Client: The target is an NHLP leader peptide family natural product from Methylovulum psychrotolerans.

Target sequence: MNEEQTQQYSQIVAKCWADAEFKAKLIADPKATLAAESIAVPDGIELRVLENTATTVNLVLPPPEESELSDEDLGFVTGGGGCSNAP

Starting minibinder: SLREFERAEREIRRAAKEVIDRWVRRYGRNVDADALEADILRVAARIAARYPGLTVQVRALAAKEIGLLEVQVLLRRNGYVRYLQFVFIN

Co-folded model of the target and the binder:
């Protein structure tokens, strides 16, 4: 993720932290909610927004055949520092 | 400046990782997420005090039955925002 994308993502997270109604809208309809924030999601892309809680954990599987690591497990999608307990 | 914000980010990332590592080594799956959150915030706030206008928020979550620990840090300064995420499974 480039610096501009990291800033945009970080701003969306910050807004979710401050505004529970925004977070609920983002989870329910990511494309429309991001469009209101002037962030266009291309028509060929299905975007899903997921939240972990103490009782709900979202596991993201790698794409078939390519063996890419899960972004949530390794933090690749966030661009932030991730800690994983590998073997 | 952006350079200062990035320096603060690197310092806080390193400090947060060190705190998480110490807690996981000491408590394993029994990490108290609220207590860890407070400790990370204390350390991060000390660093942030050296950068005028920098604010820090920290959230920690534990799913103890599967050994998952997630720490989220949000940094803000002069319009710059950075979200840091740490995911640990043990």
């Amino acid at each position: 993720m480039n610096e501009e994308q990291t800033q945009q993502y970080s701003q969306i997270v910050a807004k979710c932290w401050a505004d529970a109604e925004f977070k609920a809208k983002l989870i329910a309809d990511p494309k429309a909610t991001l469009a209101a924030e002037s962030i266009a999601v291309p028509d060929g892309i299905e975007l899903r927004v997921l939240e972990n809680t103490a009782t709900t954990v979202n596991l993201v599987l790698p794409p078939p055949e390519e063996s890419e690591l899960s972004d949530e497990d390794l933090g690749f999608v966030t661009g932030g520092g991730g800690c994983s307990n590998a073997p | 400046s952006l350079r200062e914000f990035e320096r603060a980010e690197r310092e806080i990332r390193r400090a947060a990782k060190e705190v998480i590592d110490r807690w996981v080594r000491r408590y394993g799956r029994n990490v108290d997420a609220d207590a860890l959150e407070a400790d990370i915030l204390r350390v991060a706030a000390r660093i942030a005090a050296r950068y005028p206008g920098l604010t820090v928020q920290v959230r920690a979550l534990a799913a103890k039955e599967i050994g998952l620990l997630e720490v989220q840090v949000l940094l803000r300064r002069n319009g710059y925002v950075r979200y840091l995420q740490f995911v640990f499974i043990n």

Consultant: Every structure and outcome here is computed; none is measured.

Client: Would the binder bind better or worse after Q57T/E70H/Q72F? Its Gln57 and Gln72 rest against target Trp17, and its Glu70 grazes target Asn52.

Consultant: Worse, by prediction. No reliable bound arrangement emerges. Changing two neighbours of Trp17 may disturb its seat, but no single substitution can be blamed.

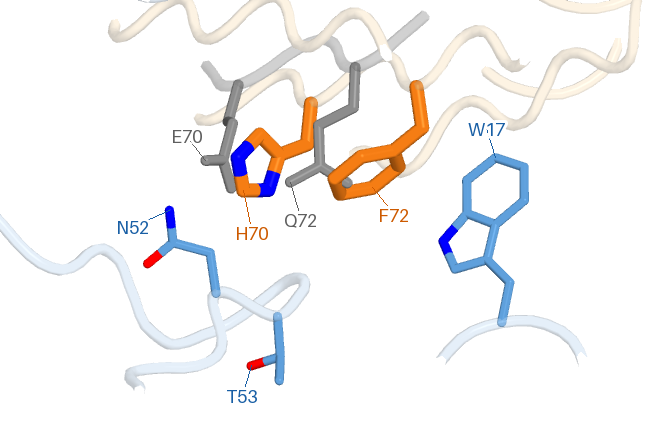
Q72F and E70H near target Trp17, Asn52 and Thr53, with old side chains gray, new ones orange and target residues blue. The close-ups each come from a single predicted structure, whose polar contacts are dashed; only those that persist from model to model count as bonds in the text.

Client: Does binding go down after Q57L/L61W/F88S? Binder Gln57 meets target Trp17, Leu61 lies against target Thr53 and Ala54, and Phe88 brushes target Cys83.

Consultant: Yes, predicted binding goes down, and the binder's placement is uncertain. Tryptophan may be too bulky at 61, though the other substitutions could also matter.

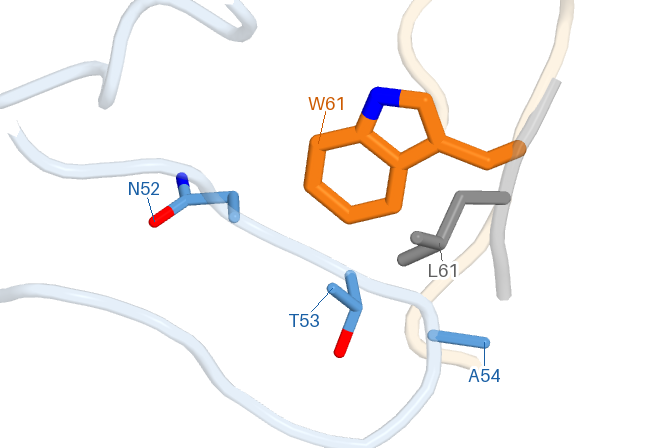
L61W beside target Asn52, Thr53 and Ala54.

Client: Does L68M/L74V/Y83Q cost us anything? Binder Leu68 touches target Val57, and Leu74 touches target Ala14 and Trp17. Binder Tyr83 covers target Tyr9, Ser10 and Val13, with a backbone hydrogen bond to Ser10.

Consultant: Yes, modelled binding is lost, with no convincing complex. Shortening the leucine and removing the aromatic ring plausibly leaves the target helix less well covered.

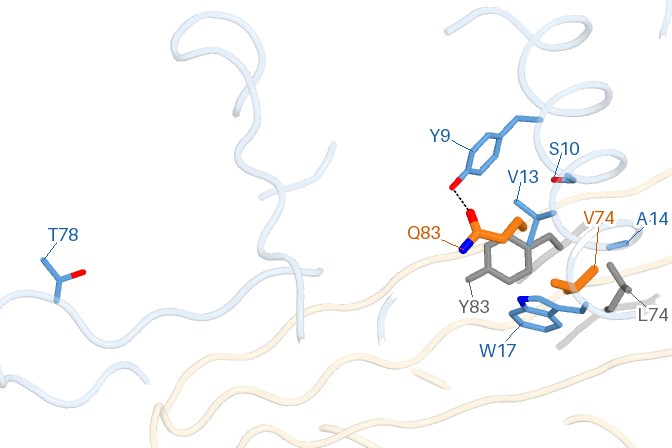
Y83Q and L74V with target Tyr9, Ser10, Val13, Ala14 and Trp17.

Client: Better or worse after Q57W/R59I/Q85H? Binder Gln57 and Arg59 contact target Trp17, the arginine also hydrogen-bonding to its backbone. Binder Gln85 skims target Gly80.

Consultant: Worse, apparently, and the prediction settles on no clear pose. Isoleucine cannot make arginine's side-chain hydrogen bond, which may contribute. The starting design remains the incumbent.

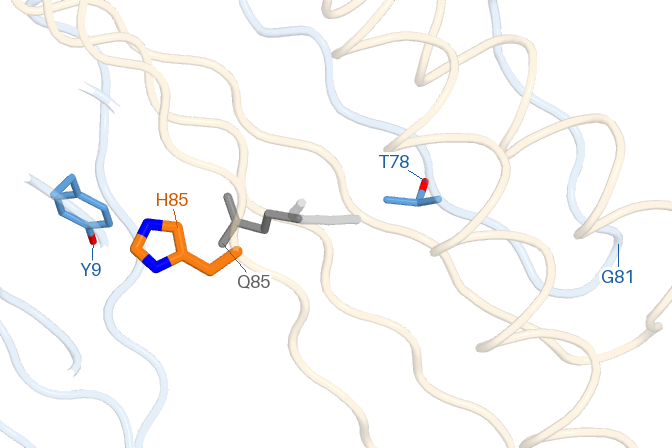
Q85H near target Tyr9, Thr78 and Gly81.

Client: Does binding drop after L68Y? Leu68, on the binder's second strand, sits against target Val57.

Consultant: No, predicted binding rises greatly, and this variant becomes the incumbent. Tyr68 keeps the Val57 contact and hydrogen-bonds to target Asn52. That asparagine also gains packing from binder Leu61 and a hydrogen bond from binder Glu70. Tyrosine seems to suit this mixed patch, offering a ring to the valine and a hydroxyl to the asparagine.

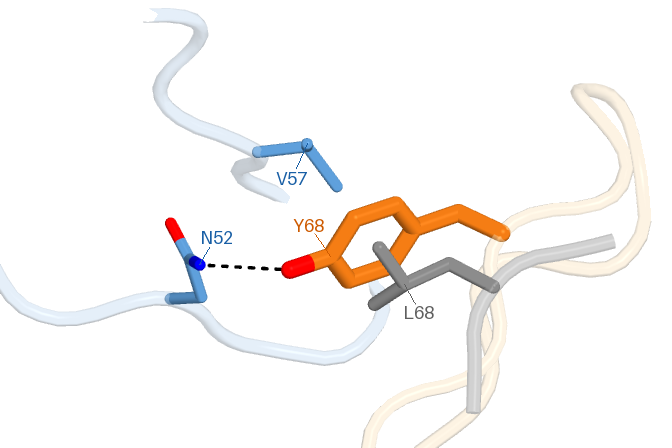
L68Y with target Asn52 and Val57.

Client: Is there a cost to L61S/A63G/R82T? Binder Leu61 now meets target Asn52 and Thr53, and Ala63 grazes target Ala54 and Val57. Binder Arg82 forms a salt bridge with target Glu3 and leans on target Thr6.

Consultant: Yes, a large predicted loss, with no dependable pose. All three side chains shrink, probably sacrificing both packing and the charge pair, and glycine may loosen the first strand.

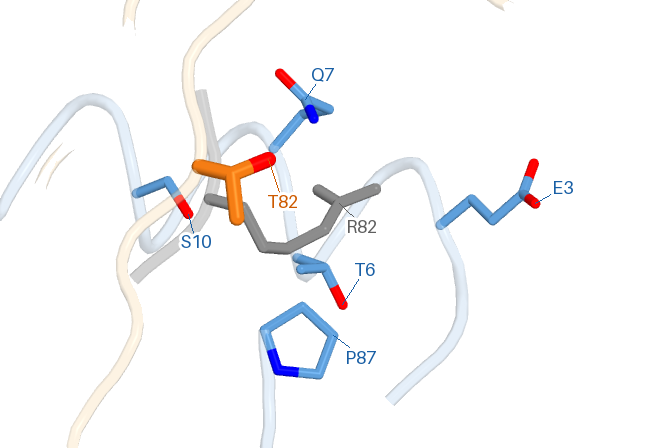
R82T with target Glu3, Thr6, Gln7 and Ser10.

Client: Would L74I/V87I/F88H bind better or worse? Binder Leu74 contacts target Ala14 and Trp17, Val87 just reaches target Asn85, and Phe88 has no lasting partner.

Consultant: Worse, in the model. Ile74 keeps both contacts and adds target Val13, while binder Ile87 and His88 hold nothing steadily. Binder Arg59 gains a hydrogen bond to Trp17's backbone, absent in the incumbent, and Ala63 meets target Ala54, but Leu61 leaves target Asn52. These contacts don't readily explain the decline.

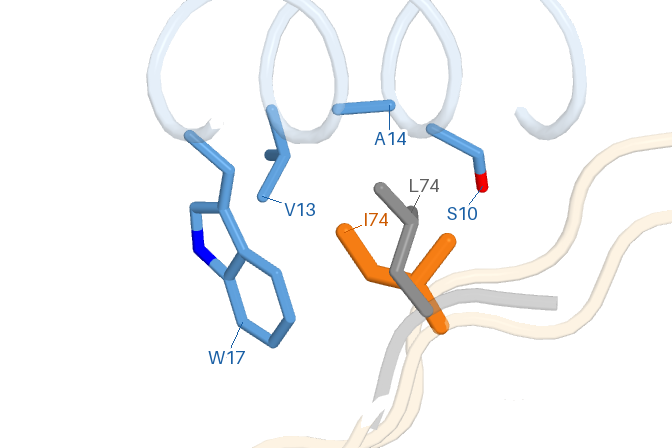
L74I with target Ser10, Val13, Ala14 and Trp17.

Client: Does binding go down with R13K/R82I/Q85I? Binder Arg13 brushes target Gly82, Arg82 engages target Glu3 and Thr6, and Gln85 skims target Gly80 through Cys83.

Consultant: Yes, it is expected to fall. Ile82 only grazes target Ser10, Lys13 has no stable contact, and Ile85 skims target Gly82 and Cys83. Binder Tyr83 loses its backbone bond to Ser10, and binder Gly79 switches its own from target Gln7 to Gln11, though Arg59 gains the bond to target Trp17. The missing salt bridge is a plausible contributor.

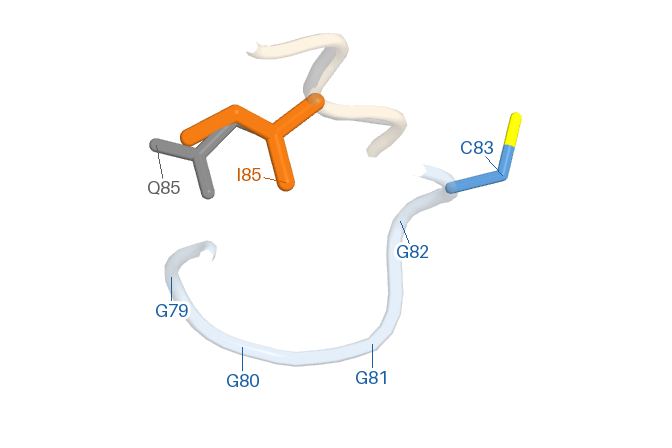
Q85I beside target Gly79 through Cys83.

Client: Does K17Q cost anything? Lys17, in the binder's first helix, has no regular target contact.

Consultant: No cost; predicted binding holds. Gln17 finds no partner either, which probably explains it. The incumbent stays.

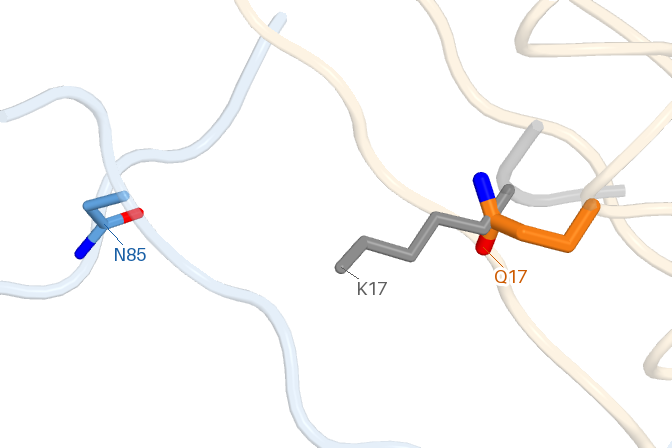
K17Q with target Asn85.

Client: Better or worse with R13K/Q72R? Binder Arg13 lightly touches target Gly82, and Gln72 lies against target Trp17.

Consultant: Worse, as computed. Arg72 keeps the Trp17 contact and hydrogen-bonds to target Asn52's backbone, while Lys13 has no steady partner. Binder Tyr83 reaches Trp17, but binder Leu61 loses Asn52. The long arginine may crowd this area despite its new bond.

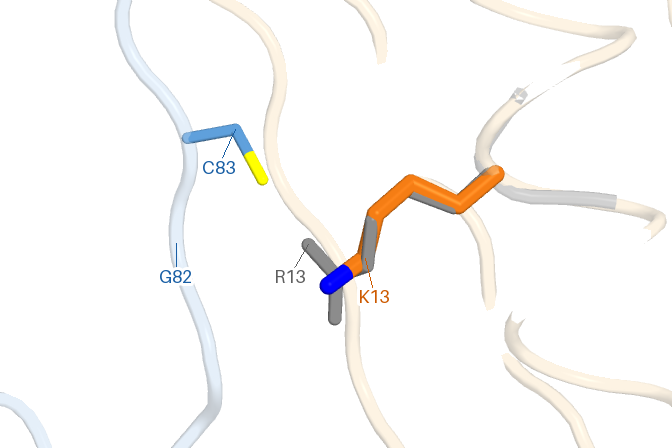
R13K near target Gly82 and Cys83.

Client: Does binding fall after L74V alone? That second-strand leucine rests on target Ala14 and Trp17.

Consultant: Yes, predicted binding falls steeply. Val74 retains Trp17 but loses Ala14, and the pose shifts, even as binder Arg59 gains the bond to Trp17's backbone. Valine is probably too short to span both residues.

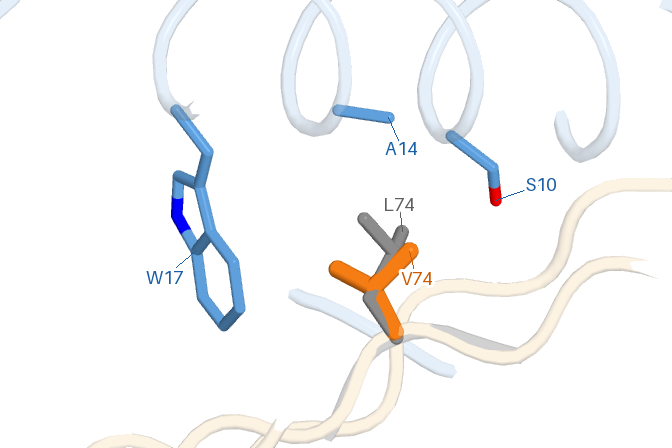
L74V with target Ser10, Ala14 and Trp17.

Client: Do we pay anything for R76E/F88H? Binder Arg76 just reaches target Ala14, and Phe88 has no lasting contact.

Consultant: No, it gains predicted binding, and both substitutions carry forward. Glu76 still only grazes Ala14 and His88 has no steady partner, so contacts don't explain the gain. The altered overall charge might matter.

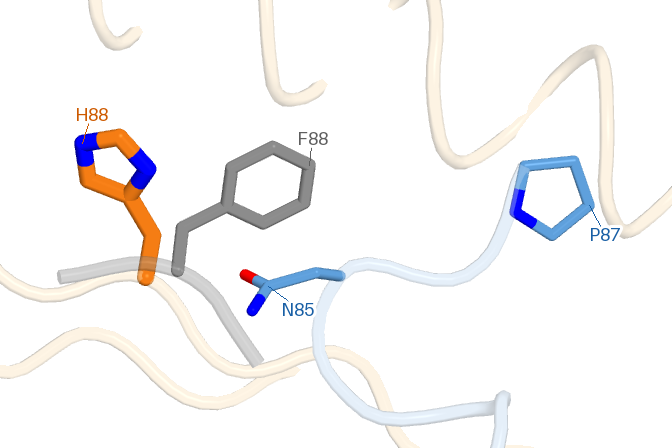
F88H near target Asn85 and Pro87.

Client: Would K17R/Q72G/V87P bind better or worse? Binder Lys17 has no regular partner, Gln72 meets target Trp17, and Val87 brushes target Cys83.

Consultant: Better, by prediction, making this the incumbent. Binder Pro87 settles against target Gly81, Gly72 scarcely reaches Trp17, and Arg17 remains unengaged. Binder Tyr83 now packs against Trp17, and Arg59 bonds to its backbone. Removing the side chain at 72 may let these neighbours close in, but the credit cannot be separated.

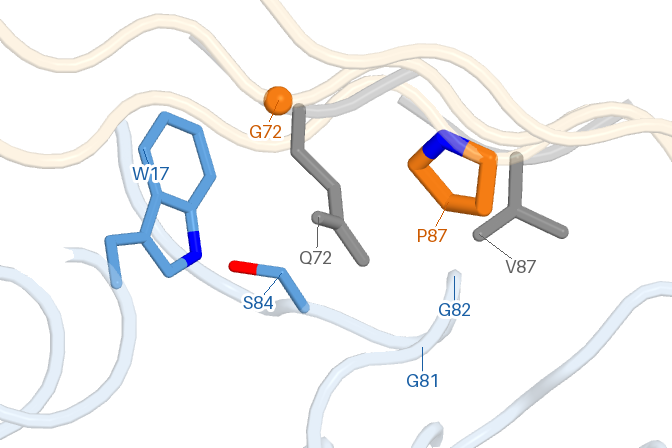
V87P and Q72G with target Trp17, Gly81, Gly82 and Ser84.

Client: Does binding go down after E6R/K64P? Binder Glu6 sits near the similarly charged target Glu3, while Lys64, in a binder loop, holds nothing steadily.

Consultant: No, it stays level in the model, and neither substitution is kept. Arg6 forms a salt bridge with Glu3, and Pro64 has no stable contact. Water may weaken that bridge, or the proline may offset it.

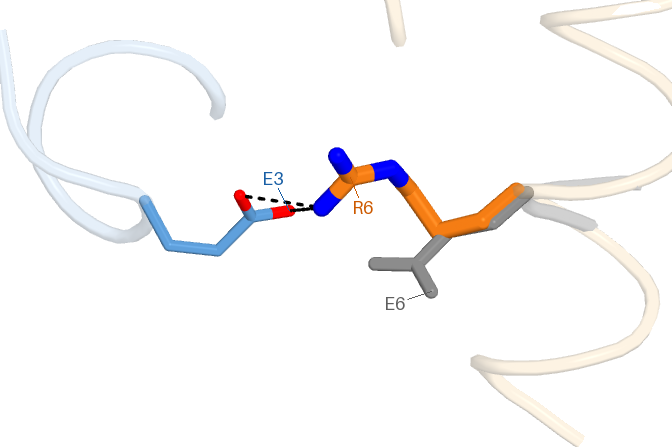
E6R with target Glu3.

Client: Does R59Y/I66W/L74H cost us binding? Binder Arg59 packs against and hydrogen-bonds to target Trp17, Ile66 touches target Val57, and Leu74 spans target Ala14 and Trp17.

Consultant: Yes, the predicted loss is large, and no trustworthy complex forms. Polar histidine may suit the nonpolar patch poorly, and the two larger rings may not fit.

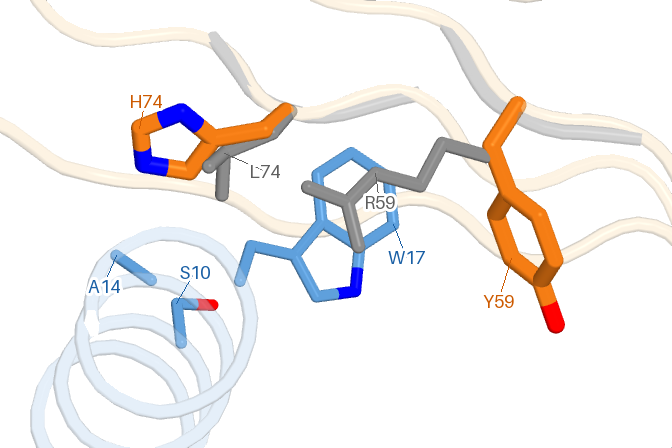
L74H and R59Y laid onto the incumbent's pose, with target Ser10, Ala14 and Trp17.

Client: Better or worse after R59M/L74I? Again, binder Arg59 holds target Trp17, and Leu74 meets target Ala14 and Trp17.

Consultant: Worse, the model suggests. Met59 touches Trp17 without the hydrogen bond, and Ile74 again adds target Val13. The lost bond may matter, as may isoleucine's branching near the backbone, since both variants carrying Ile74 decline.

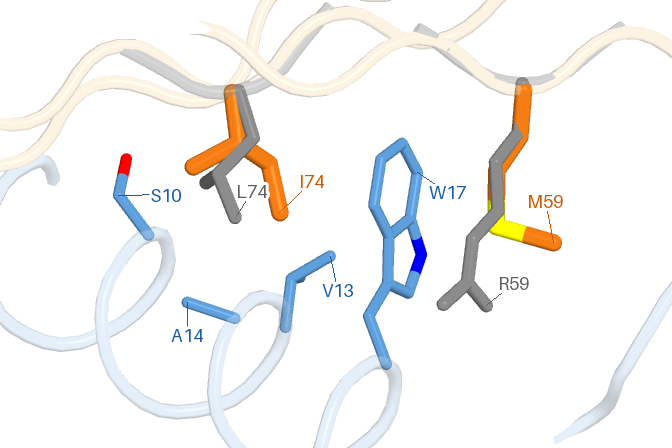
L74I and R59M with target Ser10, Val13, Ala14 and Trp17.

Client: Does binding decline with R59I alone? This first-strand arginine lies against target Trp17 and bonds to its backbone.

Consultant: Yes, computed binding drops sharply. Ile59 still contacts Trp17, but the hydrogen bond disappears. The position seems to need arginine's reach and polar tip as well as its nonpolar stem.

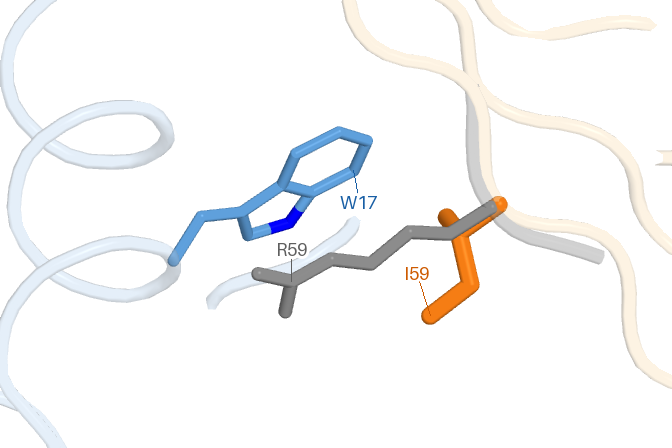
R59I beside target Trp17.

Client: Any cost to I66L? Ile66, in a binder loop, rests on target Val57.

Consultant: No cost; modelled binding holds. Leu66 makes the same contact, suggesting that either nonpolar shape fits. The incumbent keeps isoleucine.

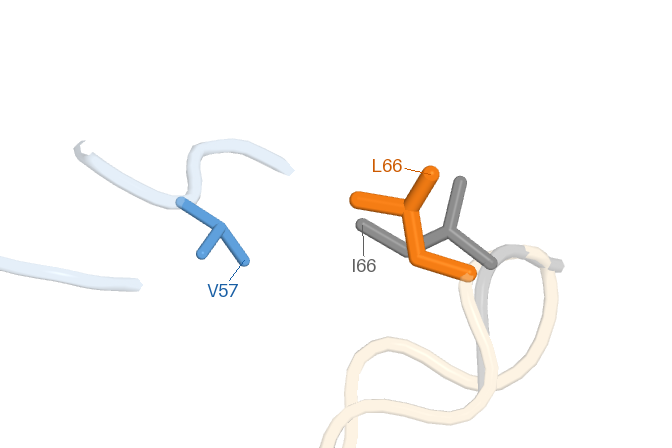
I66L beside target Val57.

Client: Would R59A/R82K bind better or worse? Binder Arg59 has its packing and hydrogen bond with target Trp17, while Arg82 pairs with target Glu3 and touches target Thr6.

Consultant: Worse, by prediction. Ala59 still touches Trp17 and Lys82 still touches Thr6, but the hydrogen bond and salt bridge are gone, as is binder Gly79's backbone bond to target Gln7. Positive charge alone apparently doesn't secure the bridge, though either substitution could drive the decline.

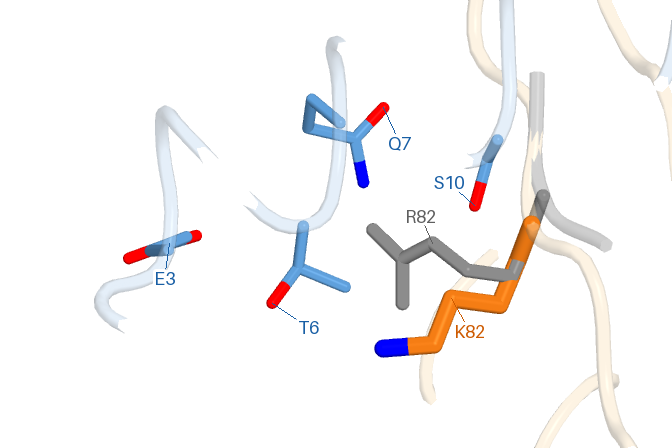
R82K with target Glu3, Thr6, Gln7 and Ser10.

Client: Which design is best overall?

Consultant: The one carrying K17R/L68Y/Q72G/R76E/V87P/F88H, predicted to bind far better than the start, with a confidently modelled interface.

Its sequence: SLREFERAEREIRRAAREVIDRWVRRYGRNVDADALEADILRVAARIAARYPGLTVQVRALAAKEIGYLEVGVLLERNGYVRYLQFPHIN

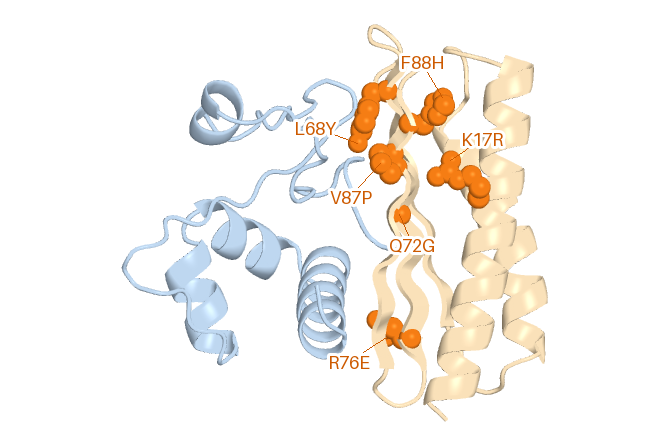
The final complex, with the target pale blue, the binder pale orange and side chains that differ from the start as orange spheres.

Client: What does this target want from a binder?

Consultant: The predictions favor close packing around the target helix, especially Trp17. On the binder, that means leucine at 74 to span target Ala14 and Trp17, arginine at 59 for packing and hydrogen bonding, and Gln57 alongside. Aromatic Tyr83 covers target Tyr9, Ser10, Val13 and Trp17. Further along, binder Gly79 and Val81 make backbone bonds to target Gln7, and Arg82 pairs with target Glu3.

At the target's Asn52 to Val57 loop, they favor mixed chemistry. Binder Tyr68 gives the clearest single gain, joined by polar Glu70, nonpolar Leu61, and isoleucine or leucine at 66. Binder Gly72, Glu76 and Pro87 are supported only in combinations.

They most clearly disfavor valine at binder position 74 and isoleucine at 59. Combined variants also caution against replacing Leu61, Arg82 or Tyr83, or enlarging residue 72. An extra hydrogen bond or salt bridge does not by itself ensure better predicted binding.